# A helical minibinder against a DUF721 domain-containing protein

The target is a DUF721 domain-containing protein from Candidatus Vogelbacteria bacterium, and the sequence used here may be a single domain of it. The binding site spans parts of its helices, strands and loops, and a 67-residue minibinder lies against it with two helices.

Target sequence: MEKISSFLERFKNLGIPDEKTRYLVADAIWTAVQEKIDVKNISLKNHVVYIKCDSSTKGEIFIKKKKILEIIQTKEGEGSVVIDIR

Starting binder: PSKMEVIMRILMLESGIRLNERILREVEAAKAAEPDPEKDDQIELLNDRIRNIERKLREAERMLASF

Predicted structure:
């Protein structure tokens, strides 16, 4: 039943501030646009991710926003609370 | 997957629907108070996400029925 423990752990993460989510966001951005974002430049507020980066990188993130959000949802599953990136 | 794994997946999918419906109500309330296009995009994303989870739930329920 080891899968039940992992499954329940995902539910325990619902609705809390999540340093793990910031790392997943950084990884999703790297996957989508090949730009490395330090997690200290990623914050979460009201289900929205905020990225501090230069304007060129911000533009690439906006172009690929839907893909980045899909990657995050895939990794966090149905417990994902991220609905936007700014 | 085992029967127990399918049952747990159904519970997870149902919980995901409830979570996203709660967030959707929050964004809809925020839009009613202060409309803007970003909230419209967020609502569209949430509706799509809920539809996708509902589709996965129906698939898992069919799988459970096959046990």
């Amino acid at each position: 039943m080891e899968k039940i423990s992992s499954f329940l752990e995902r539910f325990k993460n619902l609705g809390i501030p999540d340093e793990k989510t910031r790392y997943l966001v950084a990884d999703a951005i790297w996957t989508a646009v090949q730009e490395k974002i330090d997690v200290k430049n990623i914050s979460l507020k009201n289900h929205v991710v905020y990225i501090k980066c230069d304007s060129s990188t911000k533009g690439e993130i906006f172009i690929k926003k839907k893909k980045i959000l899909e990657i995050i949802q895939t990794k966090e599953g149905e417990g994902s609370v991220v609905i936007d990136i700014r | 997957p085992s029967k127990m794994e399918v049952i747990m997946r159904i519970l997870m999918l149902e919980s995901g629907i409830r979570l996203n419906e709660r967030i959707l109500r929050e964004v809809e309330a925020a839009k009613a108070a202060e409309p803007d296009p970003e909230k419209d995009d967020q609502i569209e994303l949430l509706n799509d996400r809920i539809r996708n989870i509902e589709r996965k739930l129906r698939e898992a329920e069919r799988m459970l029925a096959s046990f």

At the start, the binder's first helix runs past target Ile4, Phe7 and Phe11, along the loop from Glu78 to Ile83, and on to His47. The second helix meets the same loop, along with target Leu69, Gln73, Asp84 and Arg86.

All structures and binding outcomes here come from computational prediction, not measurement. Each variant changes the parent, meaning the best binder so far, and is compared with it.

1. M4W puts a large aromatic side chain early in the first helix, where Met4 only grazes target Ile4. Predicted binding is essentially unchanged, and the parent is kept. Trp4 finds no lasting partner on the target, so the position probably lies too far out for added bulk to matter.

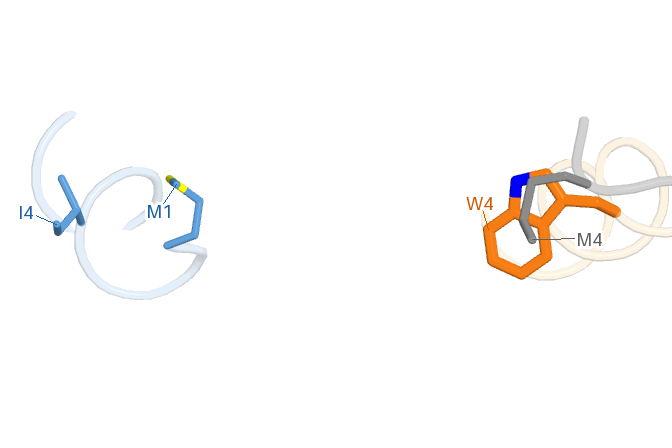
M4W beside target Met1 and Ile4, with the old side chain in gray, the new one in orange and target residues in blue. Here and below, any dashes link polar atoms that lie close in one sampled model; the description keeps to bonds found in a majority of the models.

2. E26K reverses the charge of a first-helix glutamate that hydrogen-bonds to target His47. The variant is predicted to bind about as tightly as the parent and is not adopted. Lys26 also hydrogen-bonds to that histidine. An imidazole ring can either donate or accept such a bond, which may explain the tolerance.

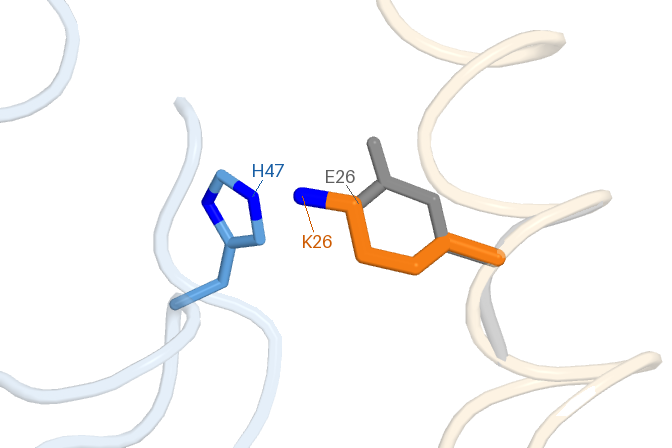
E26K beside target His47, with the parent superimposed on the variant's pose.

3. M8V/R9V places two valines in the first helix. In the parent, Met8 rests against target Ile4 and Phe7, while Arg9 brushes target Phe7 and Glu78. Predicted binding is reduced, and the pair is dropped. The variant cannot be placed reliably on the target, so its contacts are unknown. Valine's short reach and modest helix propensity may both contribute, at either position.

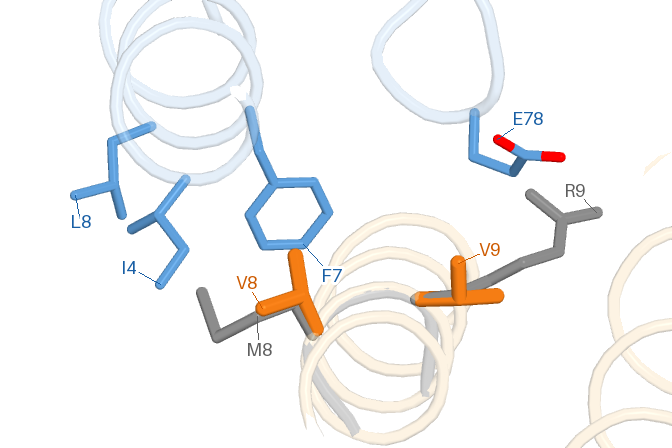
M8V/R9V superimposed on the parent's pose, near target Ile4, Phe7, Leu8 and Glu78.

4. R49L replaces a second-helix arginine that lies against target Gln73 and hydrogen-bonds to the backbone of target Ser80 and Val82. The change is predicted to destabilize the complex severely, so Arg49 stays. No dependable binding geometry emerges. A leucine side chain cannot donate hydrogen bonds, and losing that hold on the loop backbone is the likely cost.

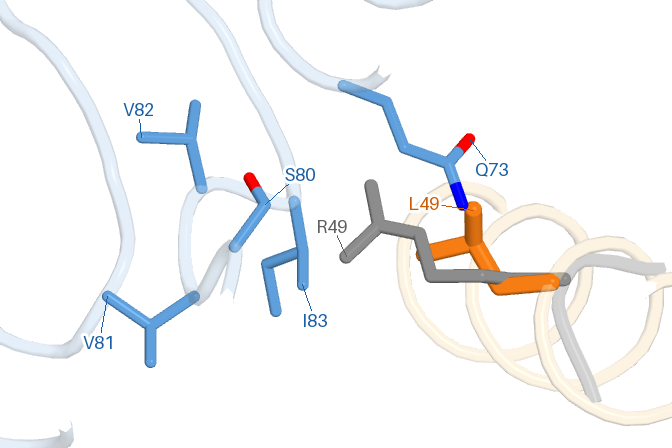
R49L superimposed on the parent's pose, with target Gln73 and Ser80 through Ile83.

5. G16A/L45F alters both helices. Gly16, in the first, scarcely reaches target Glu78, and Leu45, in the second, sits against target Leu69 and Ile83. This variant is predicted to bind much more tightly and becomes the parent. Ala16 now rests on Glu78, and Phe45 keeps the leucine's partners. Elsewhere, binder Arg49 gains a hydrogen bond to target Gln73, while binder Ile53 loses contact with Glu78. Alanine may steady the helix and phenylalanine may cover the hydrophobic patch more fully, but their contributions cannot be separated.

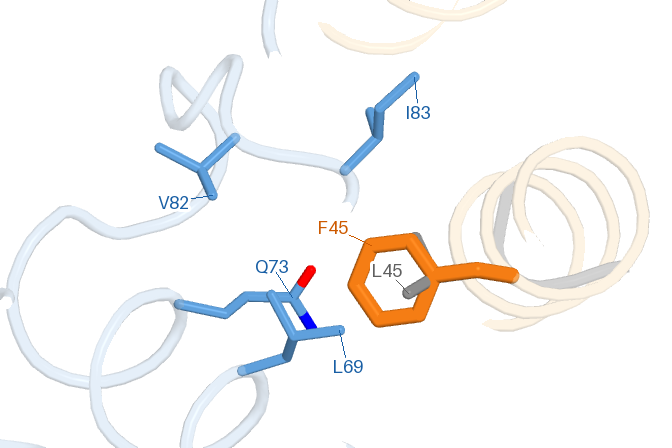
L45F with target Leu69, Gln73, Val82 and Ile83.

6. Q42M exchanges an amide for a thioether in the second helix, where Gln42 lies against target Ile83 and Asp84 and hydrogen-bonds to the latter. Predicted binding falls sharply, and the change is discarded. The model gives no trustworthy placement for this variant. Since methionine is similar in size to glutamine, the missing hydrogen bond is a plausible cause.

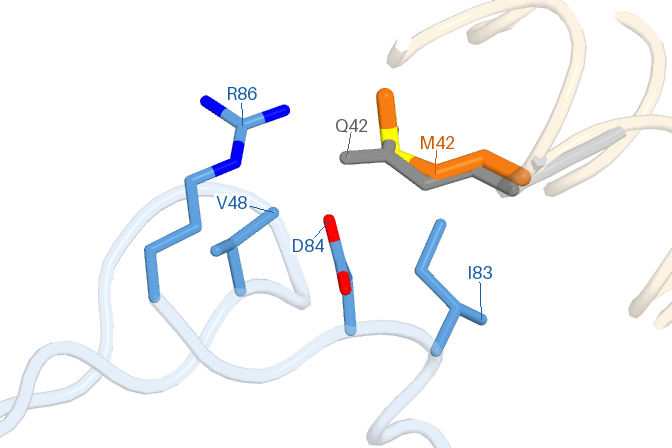
Q42M with target Val48, Ile83, Asp84 and Arg86.

7. R9H/E38I replaces a charged residue in each helix. Arg9 has only marginal contact with target Glu78, whereas Glu38 lies against target Arg86 and forms a salt bridge with it. The variant is predicted to bind much more weakly and is set aside. His9 has no steady partner, and Ile38 merely skims target Asp84 and Arg86. The lost salt bridge is an appealing explanation, though neither change is tested alone.

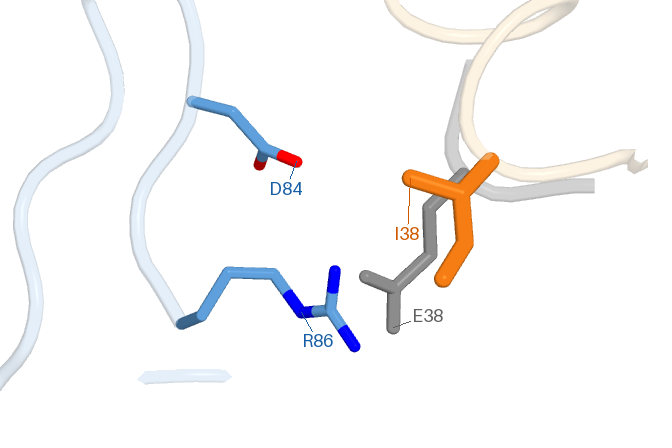
E38I beside target Asp84 and Arg86.

8. V27I adds one carbon to a first-helix valine that just reaches target Ile83. Predicted binding is reduced, so the valine remains. Ile27 does settle against the target isoleucine, and the contacts therefore do not explain the loss. Closer packing at one spot need not improve the modelled complex as a whole.

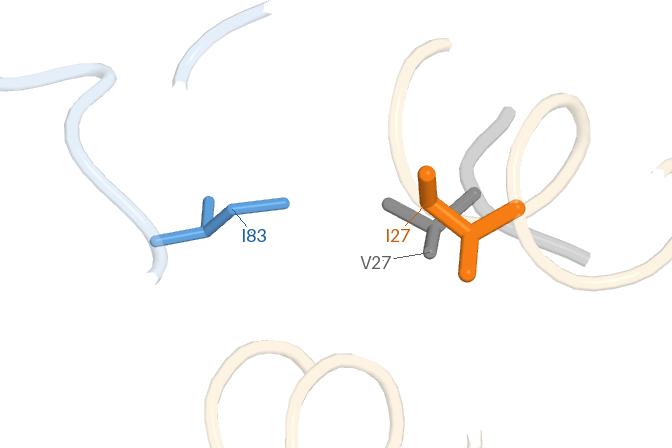
V27I beside target Ile83.

9. L13S/E26K combines two first-helix changes. Leu13 leans on target Glu78, and Glu26 hydrogen-bonds to target His47. The pair is predicted to destabilize the complex and is not carried forward. Ser13 hydrogen-bonds to Glu78, but binder Lys56 loses its salt bridge to that residue, and Lys26 hardly meets His47. The new bond may be poor compensation for the lost packing and ion pair. E26K alone is neutral in variant 2, which points toward L13S, although the parent there is different.

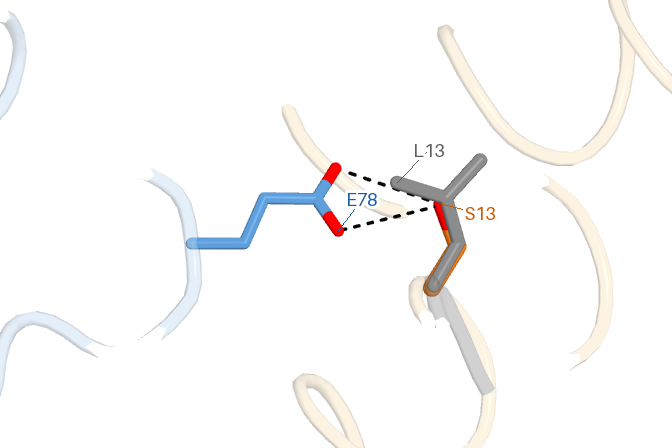
L13S beside target Glu78, with the parent superimposed on the variant's pose.

10. I23Q/R49Y changes two residues facing the target loop. Ile23, in the first helix, nestles among target His47, Val81 and Ile83. Arg49 contacts target Gln73 and Ser80, hydrogen-bonding to Gln73 and to the backbone of Ser80 and Val82. Predicted binding is greatly reduced, and the parent stands. No reliable pose is found. Tyrosine probably cannot reproduce arginine's bonding, as with leucine earlier, but a polar amide at position 23 may also be costly.

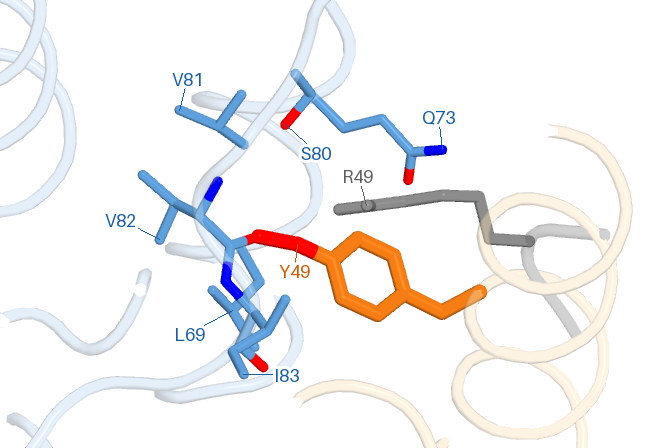
R49Y with target Leu69, Gln73 and Ser80 through Ile83.

11. E26P puts proline into the first helix in place of the glutamate bonded to target His47. The variant is predicted to bind more weakly and is dropped. Pro26 makes no persistent target contact. Meanwhile binder Met12 comes to rest on target Phe7, and binder Lys39 approaches the similarly charged target Arg86. Proline lacks a backbone NH and may distort the helix, adding to the loss of the histidine bond that lysine preserves in variant 2.

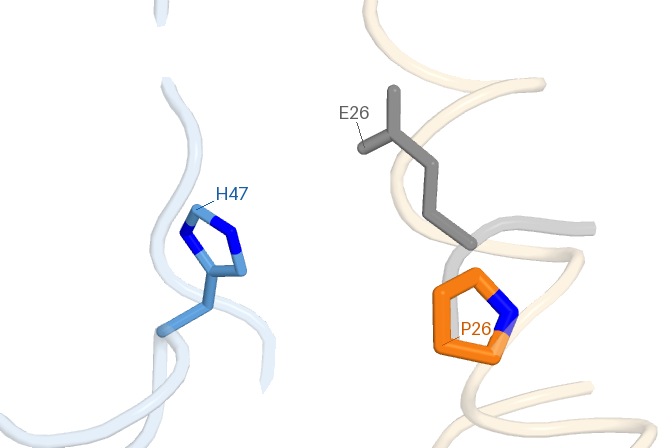
E26P beside target His47.

12. M12F introduces an aromatic ring into the first helix, where Met12 makes only glancing contact with target Glu78. Predicted binding is improved, and this variant becomes the parent. Phe12 fits against target Arg10, Phe11, Leu14 and Glu78. Binder Leu19 also picks up target Leu14 and Gly15, and binder Ile53 returns to Glu78. The rigid ring appears to fill a space between the target's N-terminal region and the Glu78 loop that methionine leaves largely unused.

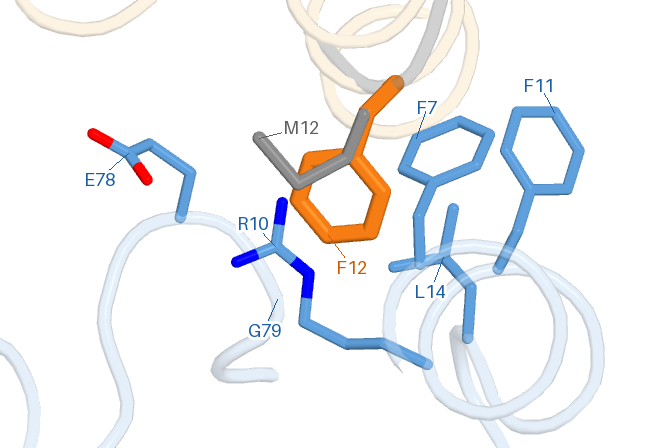
M12F among target Phe7, Arg10, Phe11, Leu14, Glu78 and Gly79, with the parent superimposed on the variant's pose.

13. M8W/L11Y brings two more aromatic rings to the first helix. Met8 lies on target Phe7, and binder Leu11 lightly touches target Phe11. Together the changes are predicted to destabilize the complex, and neither is kept. Neither new ring holds a steady target contact. In addition, binder Ser15 leaves target Phe11, and binder Leu19 leaves target Gly15. The extra bulk may ease this part of the helix away from the surface.

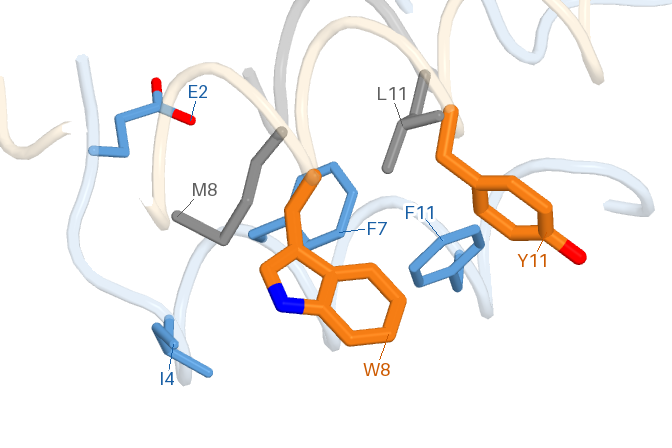
M8W/L11Y with target Glu2, Ile4, Phe7 and Phe11.

14. I23V removes one carbon from the isoleucine seated among target His47, Val81 and Ile83. The variant is predicted to bind far more weakly, so Ile23 is retained. Val23 keeps His47 and Ile83 but no longer reaches Val81. Farther along the helix, binder Ser15 loses target Phe11, and binder Leu19 loses target Leu14 and Gly15. Isoleucine's full length seems to help seat the whole helix.

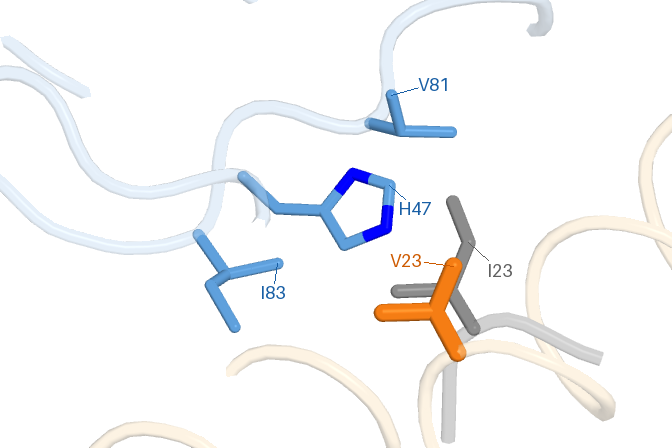
I23V with target His47, Val81 and Ile83.

15. Q42Y sets a phenol ring in place of the second-helix amide that contacts target Ile83 and hydrogen-bonds to target Asp84. A large drop in predicted binding follows, and the parent is kept. The variant has no well-defined position on the target. Tyrosine can donate a hydrogen bond, but from a longer, stiffer side chain. Together with Q42M, this suggests that the site needs both glutamine's polarity and its shape.

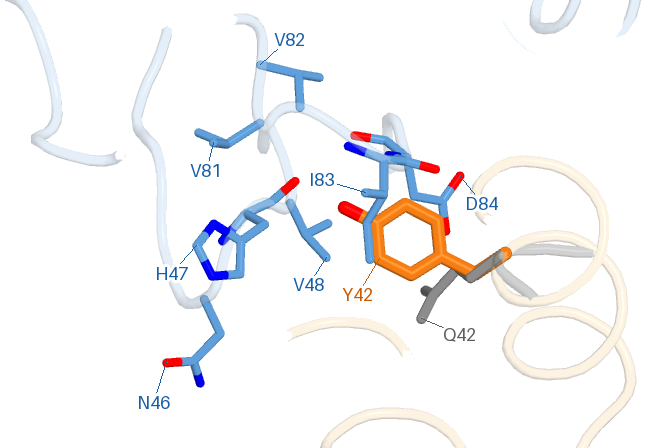
Q42Y superimposed on the parent's pose, with target Asn46 through Val48 and Val81 through Asp84.

16. F12R/L46F changes one residue in each helix. Phe12 lies among target Arg10, Phe11, Leu14 and Glu78, and Leu46 rests on target Ile83. The pair is predicted to destabilize the complex strongly and is discarded. The pose is too uncertain to assign new contacts. Arginine may give up the ring's packing while bringing positive charge near target Arg10, and Phe46 may crowd the loop. Either or both could be responsible.

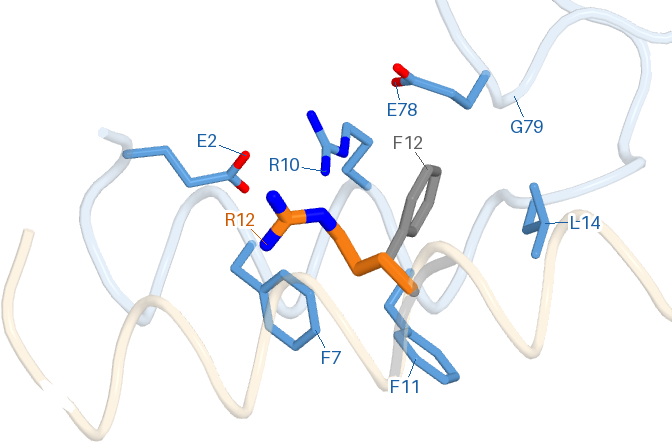
F12R superimposed on the parent's pose, near target Phe7, Arg10, Phe11, Leu14 and Glu78.

The best design overall is variant 12, which carries M12F/G16A/L45F. It is predicted to bind much more tightly than the starting binder, and its interface is modelled with confidence.

Final binder: PSKMEVIMRILFLESAIRLNERILREVEAAKAAEPDPEKDDQIEFLNDRIRNIERKLREAERMLASF

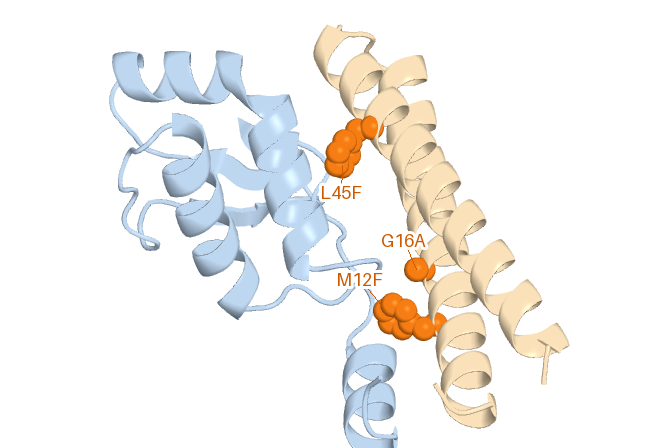
The final complex, with the target in pale blue, the binder in pale orange and the side chains of M12F/G16A/L45F as orange spheres.

For this target, the predictions favor a binder that holds the stretch from Glu78 to Arg86 with both polar and hydrophobic side chains. Single changes make the clearest case for three binder residues: Arg49, which bonds to the loop backbone and target Gln73; Gln42, whose amide bonds to target Asp84; and Ile23, which spans target His47, Val81 and Ile83. Phenylalanine at binder position 12 extends the interface over target Arg10, Phe11 and Leu14, and binder Ala16 and Phe45 are favored as a pair.

Paired changes give less direct support for keeping binder Met8 against target Phe7, Leu13 and Lys56 against target Glu78, and an acidic residue at position 38 opposite target Arg86. Binder positions 4 and 26 show some tolerance in the starting design. The predictions disfavor replacing the polar anchors at 42 and 49 with hydrophobic or aromatic residues, shortening Ile23, lengthening Val27, putting proline at 26, and crowding positions 8 and 11 together with large rings.